Designing a minibinder against a DUF5082 domain-containing protein

The target is a DUF5082 domain-containing protein from Bacillota.

Target sequence: MASSSYYYNLYLKKKREVDDYEDNIRDLERILNRLGDMQGEIWDVNFEYEDLTHDLNKGVRHNSIFTSQANTHLNKKEKSVSQDRNLSRTQDGLEDEISRLNQLLNQAISSRDYYYSKYKAKKAEERAELARKLFGGG

Starting binder sequence: DDDDEDDDKLVKALKVKGRDIAKFIQDLIKKGKGNPAIAKVLAKQANRLLKRLEKSDDVDKVAFAVAMLELLAKRAERRFA

All structures and binding effects described here come from computation rather than measurement.

When Asp60 to Lys and Phe64 to Leu are introduced into the binder's third helix, predicted binding declines. Lys60 removes a like-charge pairing with target Glu50, but only grazes that residue and His54. Meanwhile Leu64 reaches just Phe47, where the phenyl ring lay against target Trp43, Asn46 and Phe47. The lost packing is a plausible cause, though the two edits are not separated.

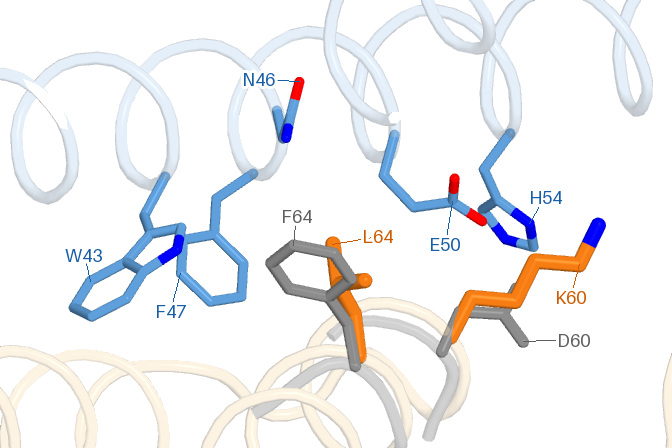
Phe64 to Leu and Asp60 to Lys, with old side chains in gray, new ones in orange, and target Trp43, Asn46, Phe47, Glu50 and His54 in blue. Throughout, dashed lines are the polar contacts of just the one model drawn; the text goes by what most predictions agree on, which may be fewer bonds.

The variant with Gln45 to Ala and Leu49 to Trp, both in the second helix, is predicted to bind far worse. Both original residues rest on target Trp43, and Gln45 also hydrogen bonds to target Gln39. Alanine cannot make that bond and tryptophan may crowd the site, but the model finds no reliable placement to inspect.

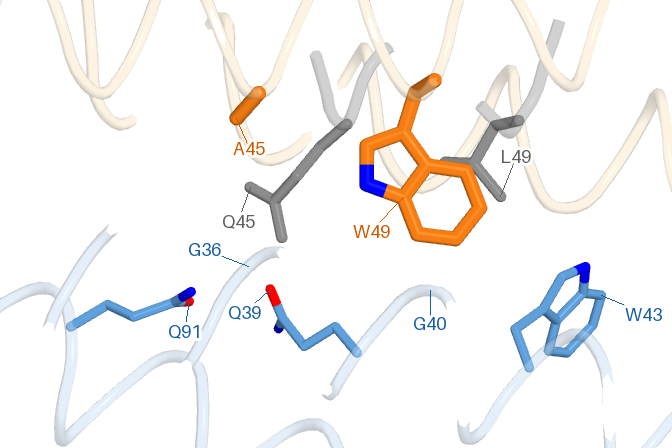
Gln45 to Ala and Leu49 to Trp, near target Gln39 and Trp43.

For Ile38 to Lys, computed binding is far lower, and the binder's position becomes uncertain. Ile38, in the second helix, sits against target Leu32 and Glu95. A lysine might seem a good partner for the glutamate, but I suspect this spot needs a branched, nonpolar side chain more than a charge.

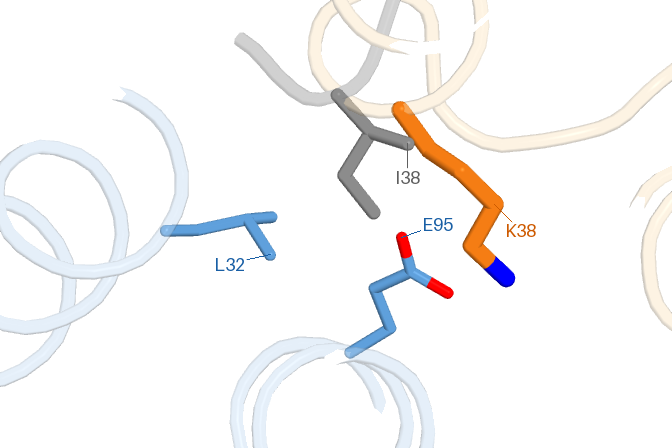
Ile38 to Lys, with target Leu32 and Glu95.

With Arg48 to Gln, modelled binding deteriorates. The arginine lies over target Gly40 from the second helix and forms a salt bridge with Asp44. Glutamine hydrogen bonds to the Gly40 backbone and touches Trp43, but these neutral contacts apparently do not replace the ion pair.

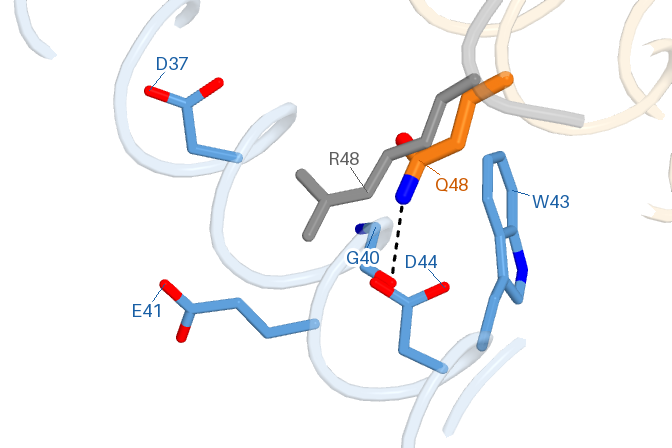
Arg48 to Gln, with target Gly40, Trp43 and Asp44.

Val41 to Trp with Arg78 to Asn is predicted to be strongly detrimental. Val41 fits against target Leu32 and Asn33, while Arg78, late in the third helix, pairs with target Asp92 and Asp96. The variant has no dependable docked structure, so added bulk, lost charge or both could be responsible.

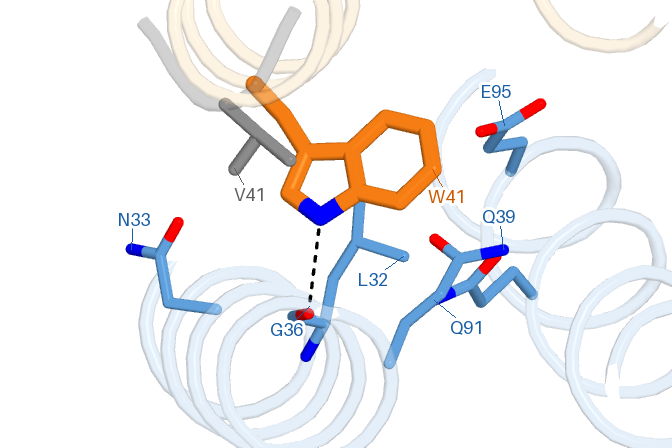
Val41 to Trp, near target Leu32, Asn33 and Gly36.

When Arg75 to Gln enters the best design so far, still the starting one, predicted binding declines. From the third helix, the arginine hydrogen bonds to target Gln39 and Gln91, leans on Gln91 and forms a salt bridge with Glu95. Glutamine keeps only a hydrogen bond to Glu95, probably because it lacks the reach, charge and multiple donors of arginine.

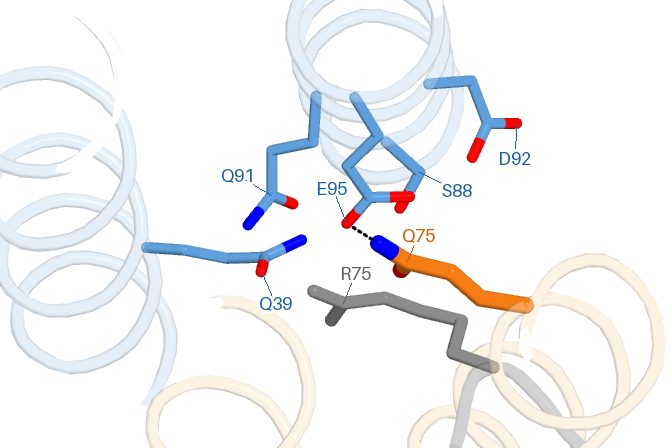
Arg75 to Gln, with target Gln39, Gln91 and Glu95.

The variant with Leu49 to Phe and Arg75 to Phe is expected to bind far worse, and it does not dock convincingly. Phe75 can make none of the arginine's polar bonds, and Phe49 puts a larger group where leucine met target Trp43. Either could contribute.

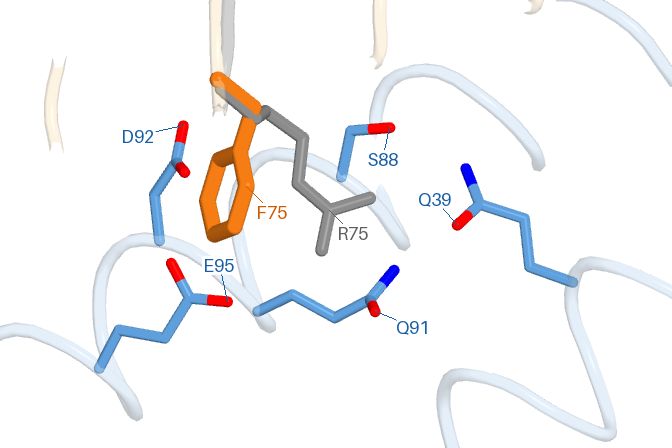
Arg75 to Phe, with the variant overlaid on the earlier design's pose, near target Gln39, Gln91 and Glu95.

For Val41 to Tyr with Arg52 to Leu, computed binding is about steady, and neither edit is kept. Tyr41 retains contact with target Leu32, trades Asn33 for Gly36 and hydrogen bonds to Gln91. Leu52, in the second helix, gives up the salt bridge to target Asp44 and lies on Trp43 and Phe47. Binder Lys55 picks up a salt bridge to target Glu48, while hydrogen bonds to target Glu29 and Asn33 disappear. Gains and losses seem to cancel, and position 41 can evidently hold a ring in this setting.

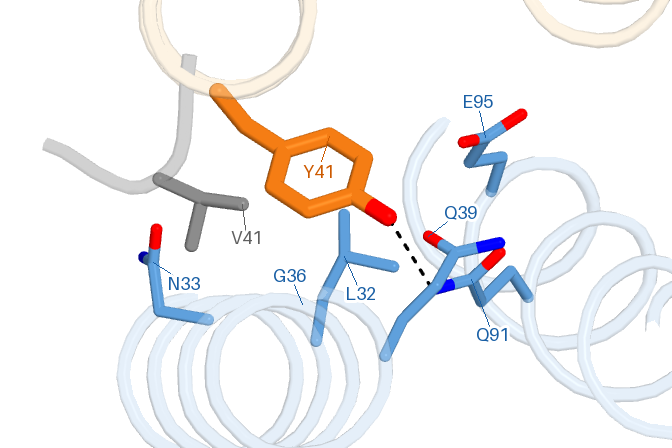
Val41 to Tyr, with target Leu32, Asn33, Gly36 and Gln91.

With Leu49 to Phe and Arg52 to Tyr, modelled binding deteriorates sharply. Phe49 still meets target Trp43, and Tyr52 stays against Asp44 and Phe47, replacing the salt bridge with hydrogen bonds to Asp44. However, the binder shifts on the target, and its Ile38 leaves target Leu32. Two rings a helical turn apart may be too bulky for the original fit.

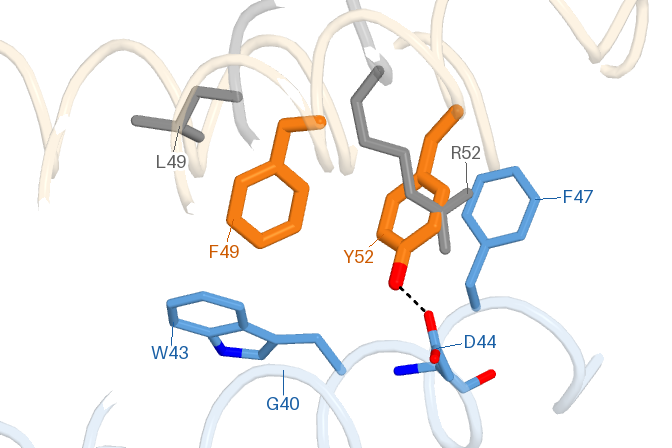
Arg52 to Tyr and Leu49 to Phe, with target Trp43, Asp44 and Phe47.

Lys61 to Phe with Phe64 to Leu is predicted to be detrimental. Phe61, in the third helix, touches target Phe47, Glu50 and Asp51 but cannot keep the lysine's salt bridge to Asp51. Leu64 again loses target Trp43 and Asn46. Moving the ring along the helix apparently does not make up for those losses.

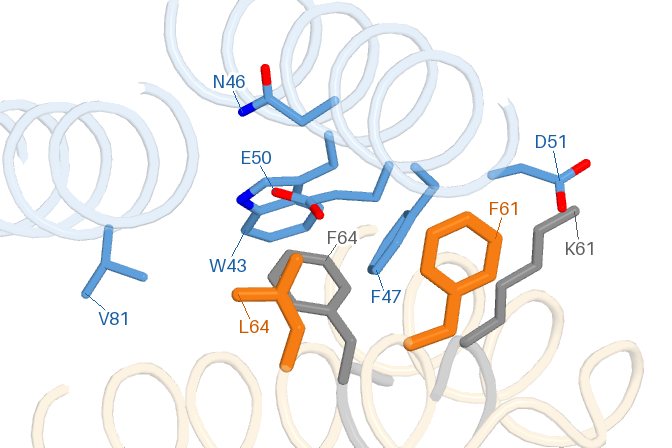
Lys61 to Phe and Phe64 to Leu, with target Trp43, Asn46, Phe47 and Asp51.

When Arg48 to Asn is introduced, predicted binding declines. The short amide touches only target Trp43, giving up Gly40 and the Asp44 salt bridge. With both neutral amides falling short, the ion pair looks like the valuable feature here.

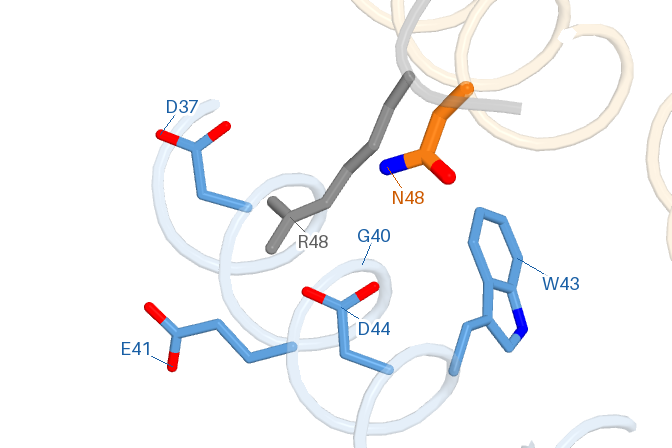
Arg48 to Asn, with target Gly40, Trp43 and Asp44.

The Asp60 to Ser variant is expected to bind about as well, and is not kept. Serine removes the like-charge pairing with target Glu50 but hardly contacts it, and binder Asp58 no longer sits close to target Asp51. Those repulsions presumably cost little.

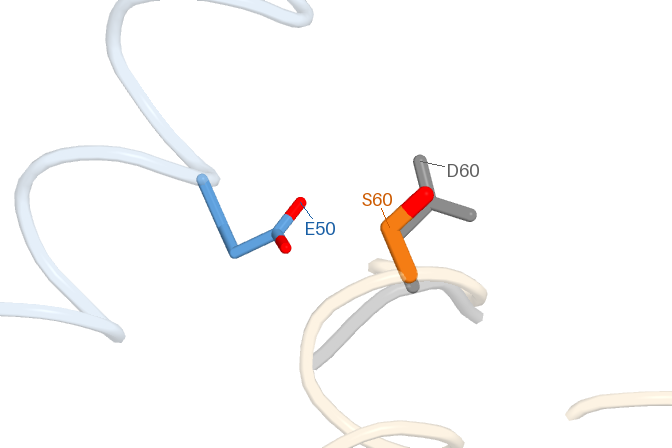
Asp60 to Ser, beside target Glu50.

For Arg78 to Lys, computed binding is higher, and this becomes the best design so far. Lysine makes the same salt bridges to target Asp92 and Asp96. Elsewhere, binder Gln45 gains a hydrogen bond to target Gln91, while Arg75 loses its bond to target Gln39 and Ile38 leaves target Leu32. These contacts do not clearly explain the gain.

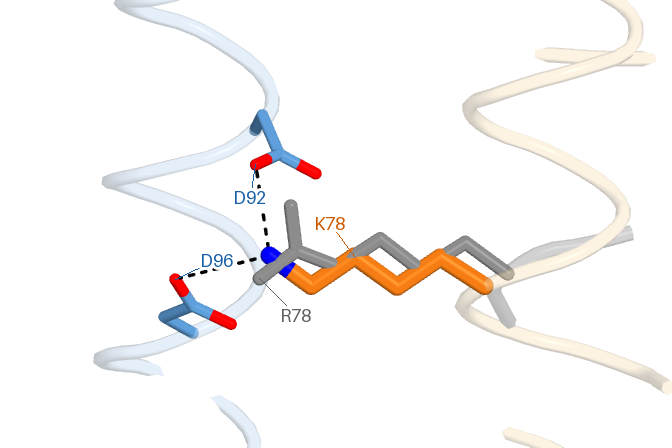
Arg78 to Lys, with target Asp92 and Asp96.

With Phe64 to Tyr and Met68 to Lys added to the Lys78 design, modelled binding improves, and both edits are carried forward. Tyr64 keeps the ring against target Trp43, Asn46 and Phe47, exchanges Val81 for Glu50, and adds a hydrogen bond to Asn46. One turn along, Lys68 still lies on target Trp43 and turns methionine's simple contact with Asp84 into a salt bridge. Each keeps a nonpolar body and adds a polar tip, which likely suits aromatic residues ringed by polar ones, although the credit cannot be divided.

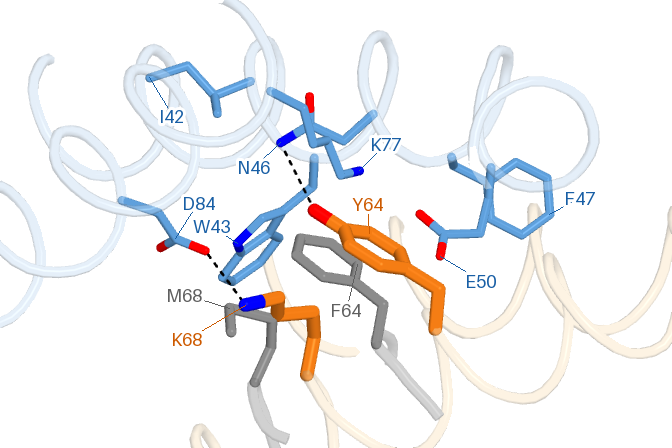
Phe64 to Tyr and Met68 to Lys, with target Trp43, Asn46, Phe47, Glu50 and Asp84.

Arg75 to Tyr is predicted to be strongly detrimental to the best design so far, leaving no trustworthy pose. A rigid, neutral ring with one hydroxyl probably cannot stand in for the arginine's network with target Gln39, Gln91 and Glu95.

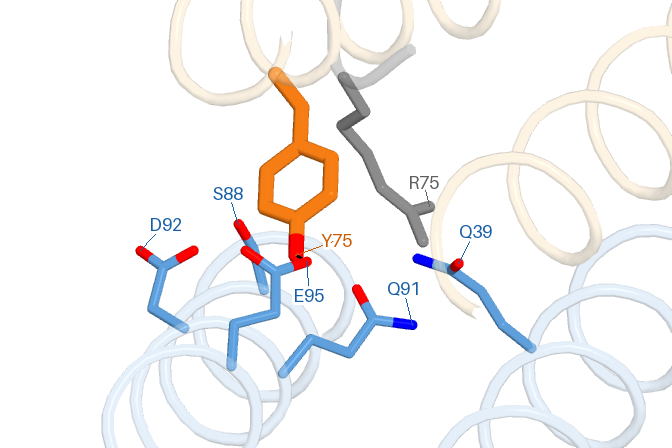
Arg75 to Tyr, near target Gln39, Gln91 and Glu95.

When Tyr64 to Lys and Arg79 to Gln are introduced, predicted binding holds about steady, so neither is adopted. Lys64 abandons the ring's packing for a salt bridge to target Glu50, close to the like-charged target Lys77. Gln79, near the binder's C-terminus, loses salt bridges to target Asp92, Glu95 and Asp96, but still touches Glu95 and hydrogen bonds to Asp96. New contacts, including binder Lys61 with target Asp51, may compensate, though the result is milder than the losses suggest.

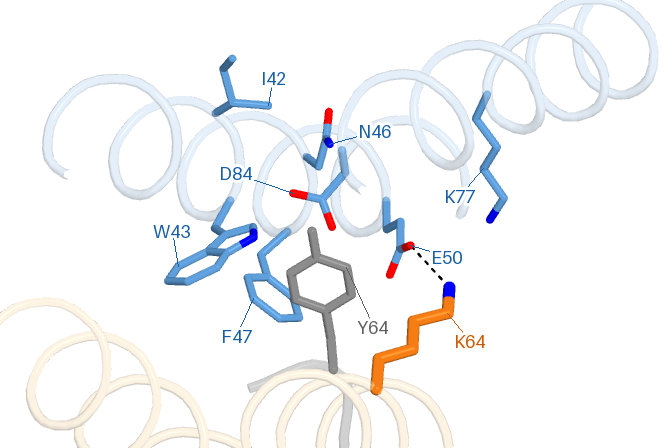
Tyr64 to Lys, with target Trp43, Phe47, Glu50 and Lys77.

The variant with Gln45 to Ala and Lys61 to Glu is expected to bind worse. Ala45 still touches target Trp43 but loses hydrogen bonds to Gln39 and the Gly36 backbone. Glu61 gives up a bond to the backbone of target Glu48 and brings a negative charge beside Asp51. Binder Arg52 also loses its salt bridge to target Asp44. Both edits plausibly hurt.

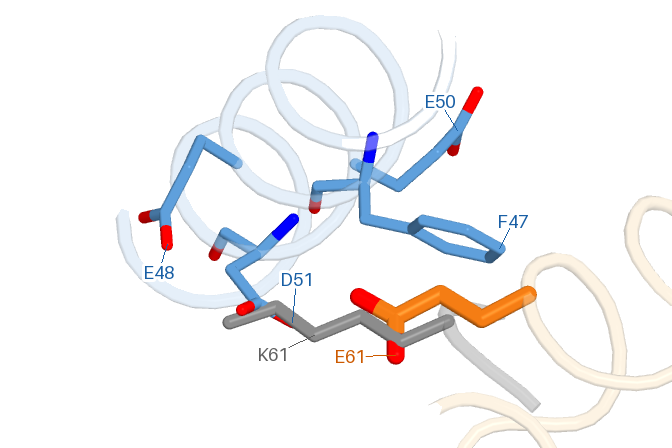
Lys61 to Glu, with target Phe47, Glu48, Glu50 and Asp51.

For Lys78 to Leu with Arg79 to Pro, computed binding is lower. Leu78 loses the salt bridge to target Asp92 and finds no lasting partner, while Pro79 only brushes target Glu95. The acidic patch loses both positive charges, and proline may also fray the helix end.

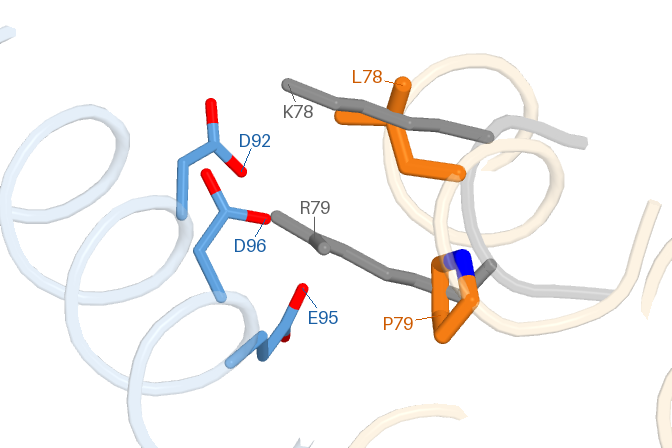
Arg79 to Pro and Lys78 to Leu, with target Asp92, Glu95 and Asp96.

The best design overall carries Phe64 to Tyr, Met68 to Lys and Arg78 to Lys. It is predicted to bind far better than the start, with a confidently modelled interface.

Final binder sequence: DDDDEDDDKLVKALKVKGRDIAKFIQDLIKKGKGNPAIAKVLAKQANRLLKRLEKSDDVDKVAYAVAKLELLAKRAEKRFA

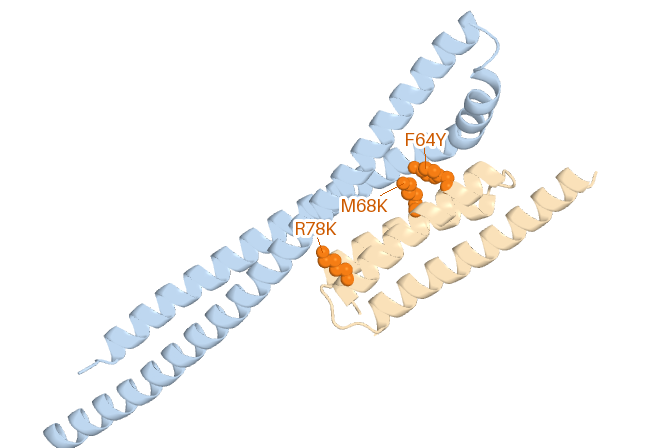
The final complex, with the target in pale blue, the binder in pale orange and side chains that differ from the start as orange spheres.

The predictions favor a binder that covers the target's Trp43 and Phe47 and offers positive charges to the surrounding acids. The clearest preferences, each tested alone, are Arg48 for target Asp44, Arg75 for target Gln39, Gln91 and Glu95, nonpolar Ile38 beside target Glu95, and lysine over arginine at 78, facing target Asp92. Evidence from paired edits supports Tyr64 and Lys68 around target Trp43, along with keeping Gln45, Leu49 and Lys61. Binder positions 41, 52, 64 and 79 tolerate some combined changes, and position 60 seems to matter little.

The predictions argue against neutral amides at 48, glutamine or rings at 75, and lysine at 38. More tentatively, since these came in pairs, they discourage aromatic bulk at 49, alanine at 45, leucine at 64, an acid at 61, and removing both positive charges at 78 and 79.